Editing a minibinder against a Desulfovibrionaceae HPt domain protein

The target is an HPt domain-containing protein from Desulfovibrionaceae.

Target sequence: MDTQAAMERLGIDPAGYAPILAVSAREIDKRLELCRAALADGNLADLALHAHTLKSTTSTIGAMKSAQYARSLEHAADAGKIDEAASHLRDLEKELRAVVCSIQAAQREITTTQPAGPTPRS

Starting binder: STPREEFEEVRRLLADILNGKITDNKVQIAILKRTKKLILKHLDPKIMESGLDAIQKALDQPESEELIATAAARAIIGLNQ

Predicted structure:
Amino acid sequence: MDTQAAMERLGIDPAGYAPILAVSAREIDKRLELCRAALADGNLADLALHAHTLKSTTSTIGAMKSAQYARSLEHAADAGKIDEAASHLRDLEKELRAVVCSIQAAQREITTTQPAGPTPRS
Amino acid sequence: STPREEFEEVRRLLADILNGKITDNKVQIAILKRTKKLILKHLDPKIMESGLDAIQKALDQPESEELIATAAARAIIGLNQ
């Protein structure tokens, strides 16, 4: 996960990036659960929708391997390929656990280097 | 302006909120309202659900800096599709 490249692409400094990291971690956890439930129900339309959101979330924060798995999951769900979708979801879940750890590390780094108060701008 | 140009401008304004460059509450709310209108006009609400929900929560409690920041963050993520 390339945090510096993601911040540069978004035009967001470290303080402004903290909310992006926070909502991304919550979105990842929520959407993984929704993916599991949709697959268990055979609801491939919902599965594709949740995979699409995970693709957007992970690409925004520079987790490009996860974004690729999310795209594969979305495509498999759209094509009705249930066994392929289940395999991609397993791969995606494994990668996203690592991504969440990286988000937590990035959050700690921001907190320890910017402990209070914004820098004045002129 | 084209829809692409309007979304690029809104994305930049949302980033300015998160970076602390736009601190006037009424301006922040106006940006969120504009973002909502562009999303509803041009994009699928199902795809933008998280962003739209976060924007509406901030519009319902416009004094909340936390809800405004969350709305800006979720909108940026959703617009990166």

All structures and effects here are computed, not measured, and come from comparing predicted interfaces.

What do the binder edits L18Y, S50H and Q81L do? L18 rests on the target's G16, P19 and I20, S50 hydrogen-bonds to its E27 and R31, and Q81 to its H52. Result: predicted binding is much weaker, with no reliable pose. The larger rings may not fit, and leucine cannot replace Q81's hydrogen bond.

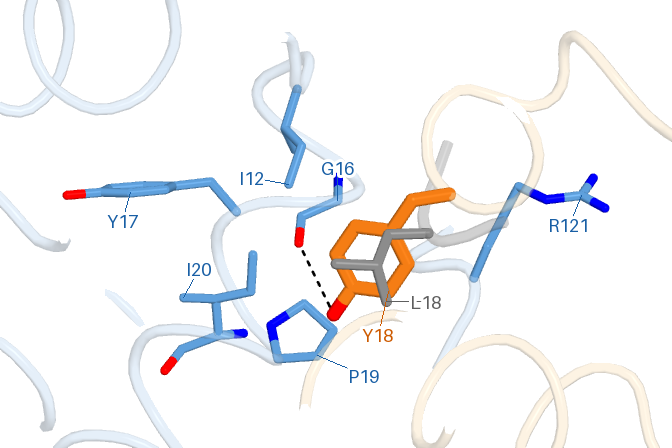
L18Y near the target's G16, P19 and I20, with the old side chain gray, the new one orange and target residues blue. The close-ups each come from a single predicted structure, whose polar contacts are dashed; some don't hold up in repeat predictions, and the text doesn't count them.

How about A15M with N19L? Both original residues touch the target's I12, and N19 hydrogen-bonds to the target backbone at G11 and D13. Result: predicted affinity is far lower, and the binder's placement is uncertain. Leucine's side chain cannot make those bonds, a plausible cause.

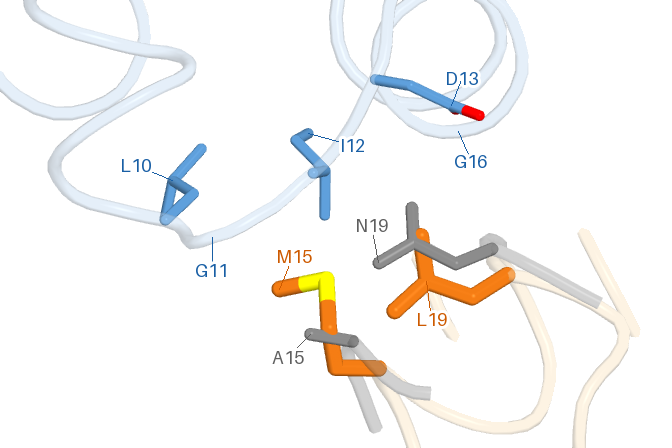
N19L and A15M beside the target's G11, I12 and D13.

What happens with S50Y, R74I and I76N? S50 bonds to the target's E27 and R31, R74 forms a salt bridge with that same E27, and I76 contacts the target's I20. Result: the trio is predicted to destabilize the complex greatly, leaving no dependable pose. Bulk at 50 or polarity at 76 could be responsible.

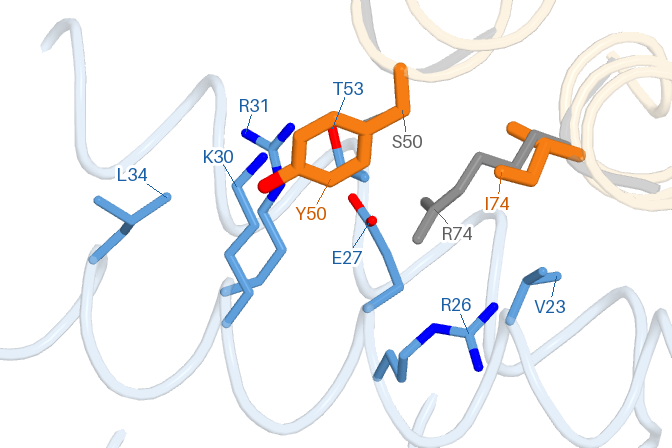
S50Y and R74I, laid onto the earlier pose, near the target's V23, E27 and R31.

And A73T, I76M and Q81Y? A73 and I76 meet the target's I20, A73 also its P19, and Q81 its H52 and S56. Result: predicted binding is much weaker. Y81 keeps the hydrogen bond to H52, but T73 moves toward the target's V23 and M76 toward its L10 and I12. The binder's L18 loses P19 and S50 loses R31, suggesting a shifted fit.

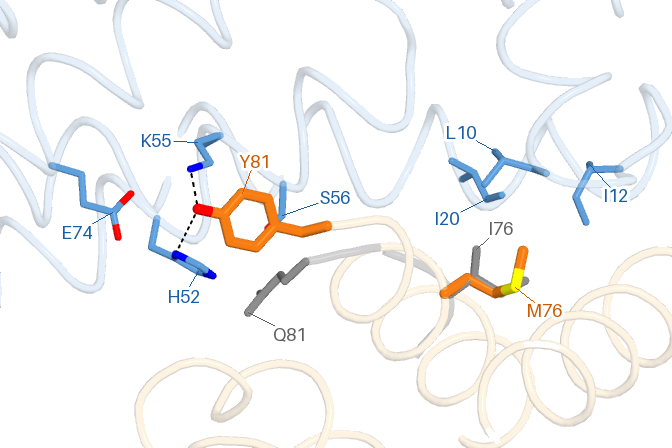
Q81Y and I76M with the target's L10, I12, H52 and S56.

What comes of L18T and A73D? Both original side chains lie against the target's P19 and I20. Result: predicted affinity drops sharply, and no convincing pose emerges. That patch is nonpolar, so it probably suits neither a shorter polar residue nor a charge.

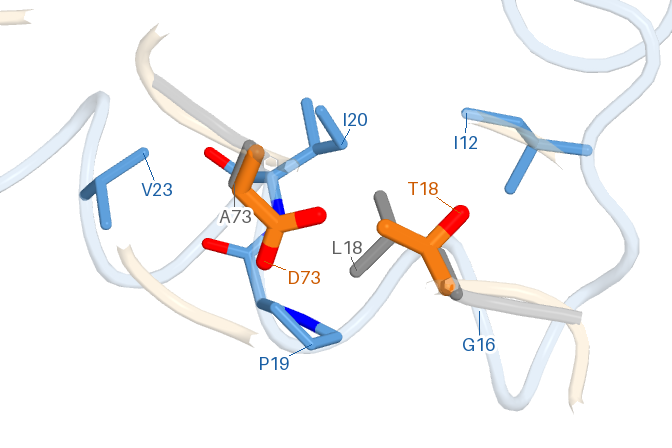
L18T and A73D, laid onto the earlier pose, by the target's P19 and I20.

What about A69R, I76M and I77V? A69 grazes the target's P19, I76 touches its I20, and I77 covers its V23, T57 and T60. Result: predicted affinity is about the same, so the working design stays. R69 bonds to the backbone of the target's A15, M76 reaches its L10 and I12, and V77 keeps T57 and T60. Similar nonpolar residues seem tolerable at 76 and 77, so I76M alone probably does not explain the earlier loss.

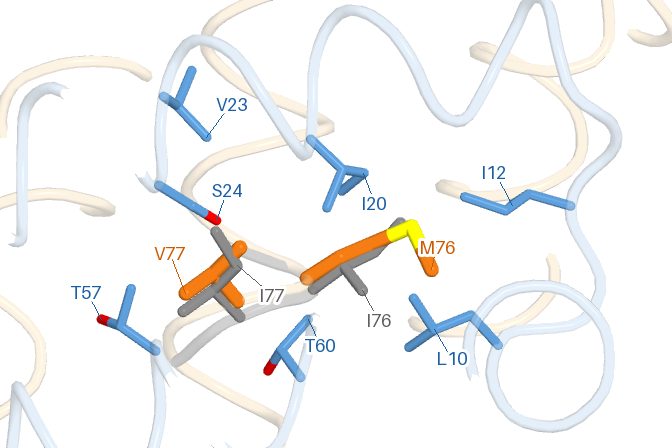
I77V and I76M among the target's I12, I20, T57 and T60.

How do N19H, S50A and I77M fare? N19 bonds to the target's G11 and D13, S50 to its E27 and R31, and I77 sits on its V23, T57 and T60. Result: predicted binding is far weaker, with no trustworthy pose. Disturbing both polar anchors may be the reason.

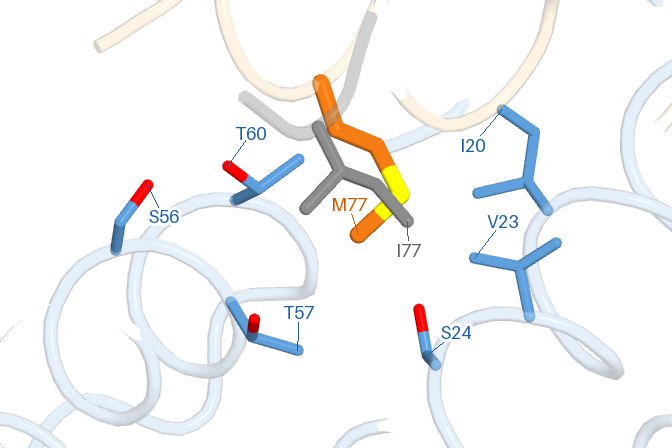
I77M near the target's V23, S56, T57 and T60.

What follows from L18F and N19I? L18 contacts the target's G16, P19 and I20, while N19 bonds to its G11 and D13. Result: the pair is predicted to destabilize the complex severely, and the pose is unresolved. Losing the amide is one likely cost, and crowding by the ring may be another.

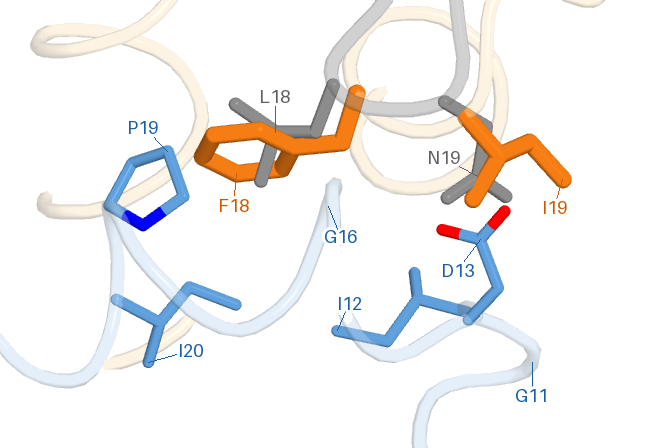
L18F and N19I by the target's G11, D13, P19 and I20.

What do K46F and E49Q change? K46 only brushes the target's L49, and the binder's E49 has no steady partner. Result: predicted affinity is lower. F46 packs against that leucine, but S50 loses its bond to the target's R31. Removing a negative charge near this arginine may contribute.

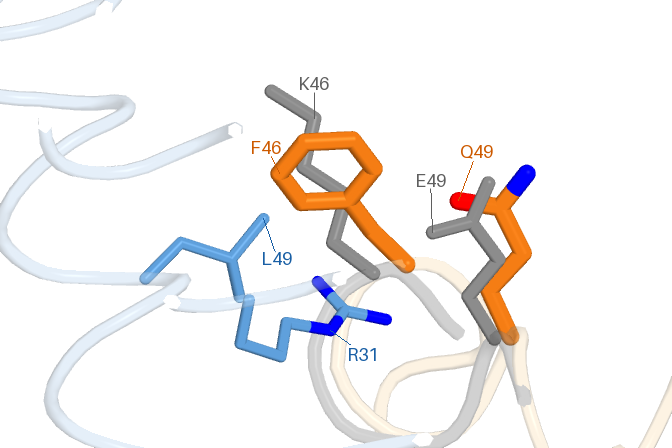
K46F and E49Q with the target's R31 and L49.

How does the binder respond to K37E, A69P and R74M? K37 makes no lasting contact, and A69 skims the target's P19. R74 touches the target's V23 and pairs with its E27, but lies near its positive R26. Result: predicted binding is stronger, and this variant becomes the working design. E37 stays unengaged, P69 packs against P19, and M74 keeps V23. Added packing and relief of charge repulsion may outweigh the lost salt bridge, though no edit is isolated.

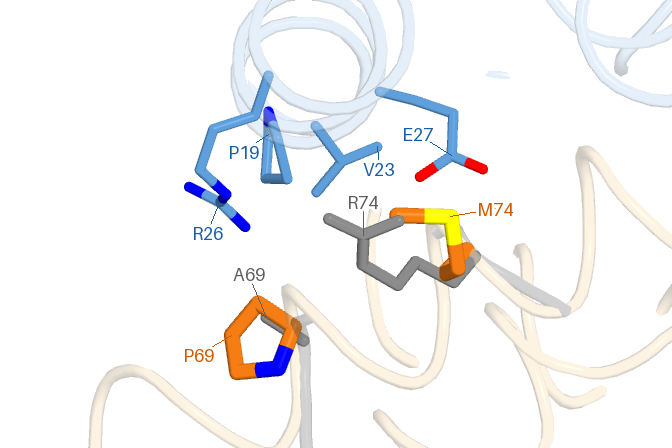
R74M and A69P beside the target's P19, V23, R26 and E27.

Where do R11Q and S50T lead? R11 has no steady target contact, while S50 bonds to the target's E27 and R31. Result: predicted binding is weaker. T50 touches E27 without either hydrogen bond, and a salt bridge the working design makes between its E49 and R31 disappears. Even an extra methyl group may misalign the hydroxyl.

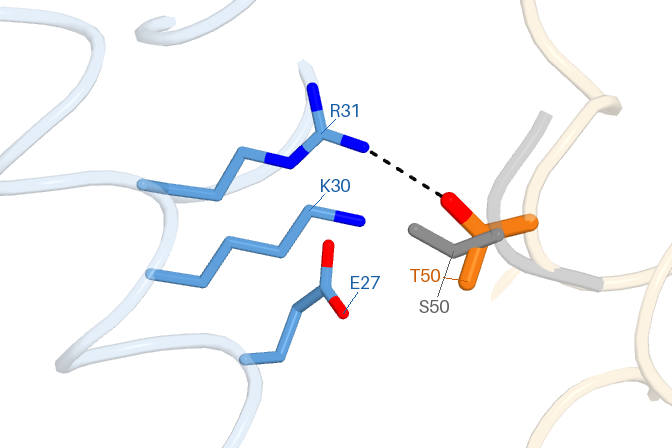
S50T near the target's E27, K30 and R31.

What about L18Y, N19Q and I76Q? L18 and I76 share the target's I20, and N19 bonds to its G11 and D13. Result: predicted affinity is much lower, with no credible pose. Glutamine keeps an amide at 19 but may overshoot, and the other edits add polar groups by a nonpolar patch.

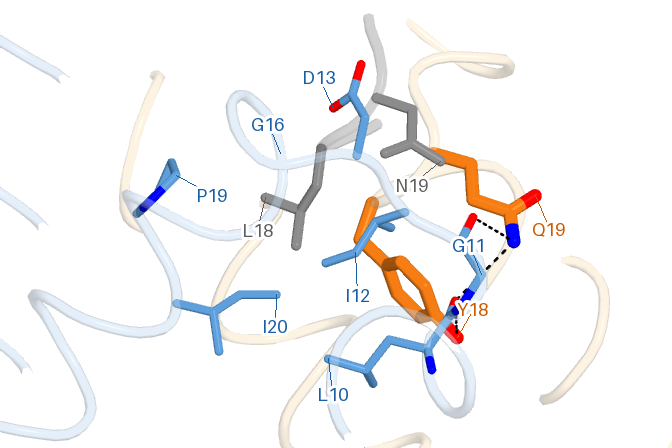
N19Q and L18Y with the target's G11, D13, P19 and I20.

What is the effect of E6Q and G51A? Neither original residue steadily contacts the target. Result: predicted binding is essentially unchanged, and the edits are not kept. The replacements also stay clear, which probably explains it.

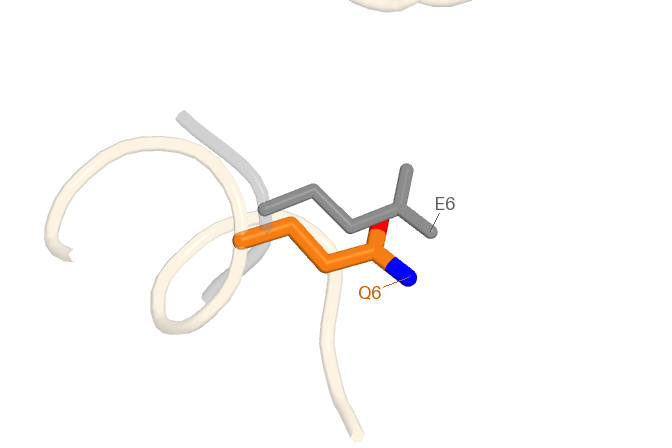
E6Q, with no target residue close enough to draw.

How about P69D, M74Y and N80L? P69 rests on the target's P19 and M74 on its V23, while N80 barely reaches its T60 in the working design. Result: predicted affinity holds about level, and the working design stays. D69 keeps P19, Y74 spans V23 and the target's E27, and L80 packs against T60. These positions appear flexible, although opposing effects could cancel.

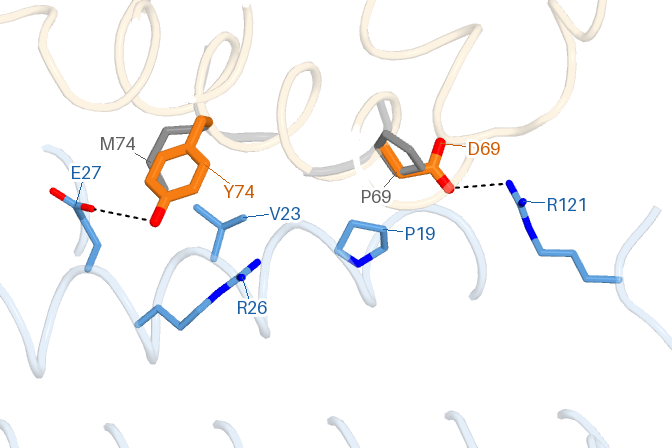
M74Y and P69D near the target's P19, V23 and E27.

What happens with I47T and G78Q? I47 now only grazes the target's L49, H52 and T53, and G78 its S56. Result: the pair is predicted to stabilize the complex and is carried forward. T47 settles against L49 and H52, while Q78 merely brushes the target's E27 and T53. M74 gains E27, and I77 trades the target's T60 for its I20. The smaller residue at 47 may allow closer seating, but the credit cannot be divided.

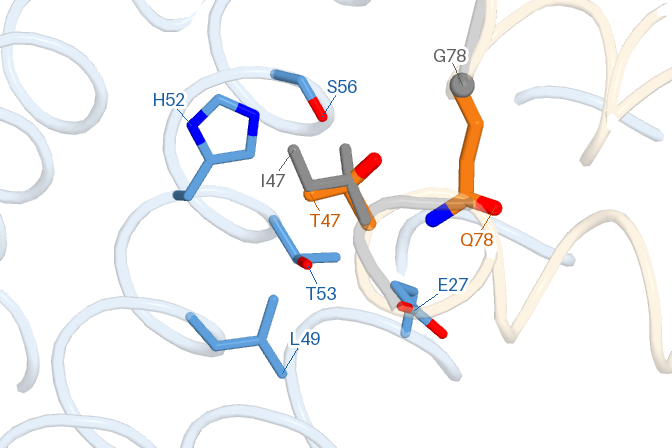
I47T and G78Q by the target's E27, L49, H52 and T53.

And S50N, I76L and I77T? S50 bonds to the target's E27 and R31, I76 touches its I20, and I77 its I20, S24 and T57. Result: predicted binding is much weaker. N50 holds only E27, L76 moves to the target's L10 and T77 to its T60, and the E49 salt bridge is lost. Releasing both R31 and these I20 contacts is a likely cause.

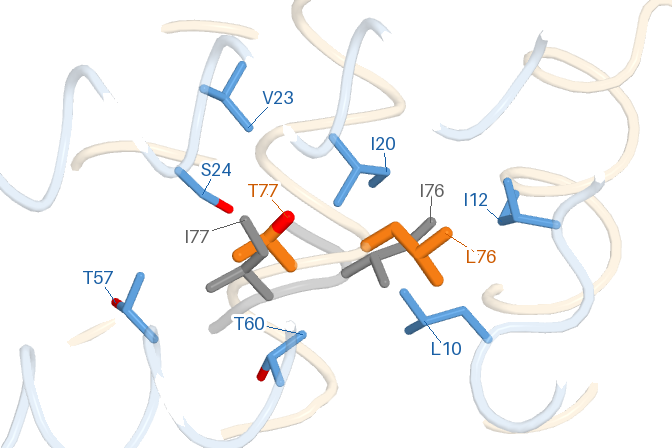
I77T and I76L among the target's L10, I20, T57 and T60.

What do L18F and N19D do? L18 lies on the target's G16, P19 and I20, and N19 bonds to its backbone at G11 and D13. Result: predicted affinity falls steeply, with no reliable pose. Aspartate lacks asparagine's hydrogen-bond donor and may repel D13, though the ring could also be at fault.

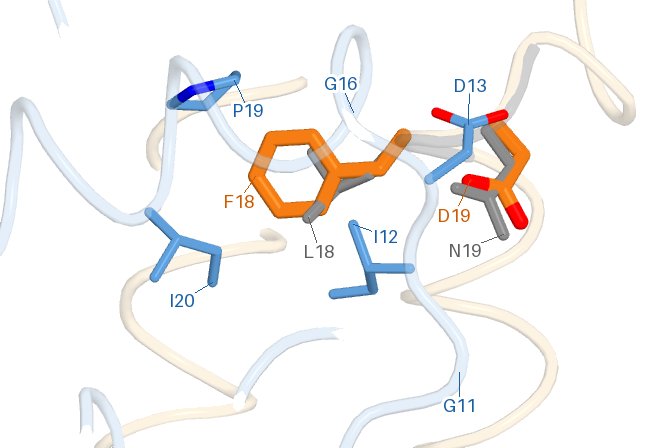
L18F and N19D, laid onto the earlier pose, near the target's G11, D13 and I20.

The best design carries K37E, I47T, A69P, R74M and G78Q. Its predicted binding is much stronger than the starting binder's, and its interface is modelled with confidence.

Final binder: STPREEFEEVRRLLADILNGKITDNKVQIAILKRTKELILKHLDPKTMESGLDAIQKALDQPESEELIPTAAAMAIIQLNQ

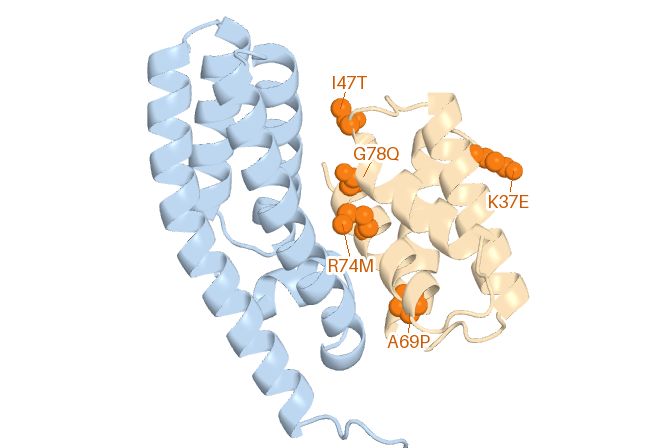
The final complex, with the target pale blue, the binder pale orange and changed side chains as orange spheres.

The predictions favor a snug nonpolar surface against the target's P19, I20 and V23, made by the binder's L18, A73, I76 and I77, with P69 and an uncharged M74 alongside. Around it they favor precise polar contacts: N19 to the target backbone at G11 and D13, S50 to the target's E27 and R31, E49 to R31, and Q81 to the target's H52, where T47 also packs. Positions 69, 74 and 80 seem to allow more variety.

They disfavor rings at 18, polar residues at 18, 73, 76 or 77, and replacing N19 or S50, even with close relatives. Since edits always came in groups, these preferences are inferred from patterns across variants.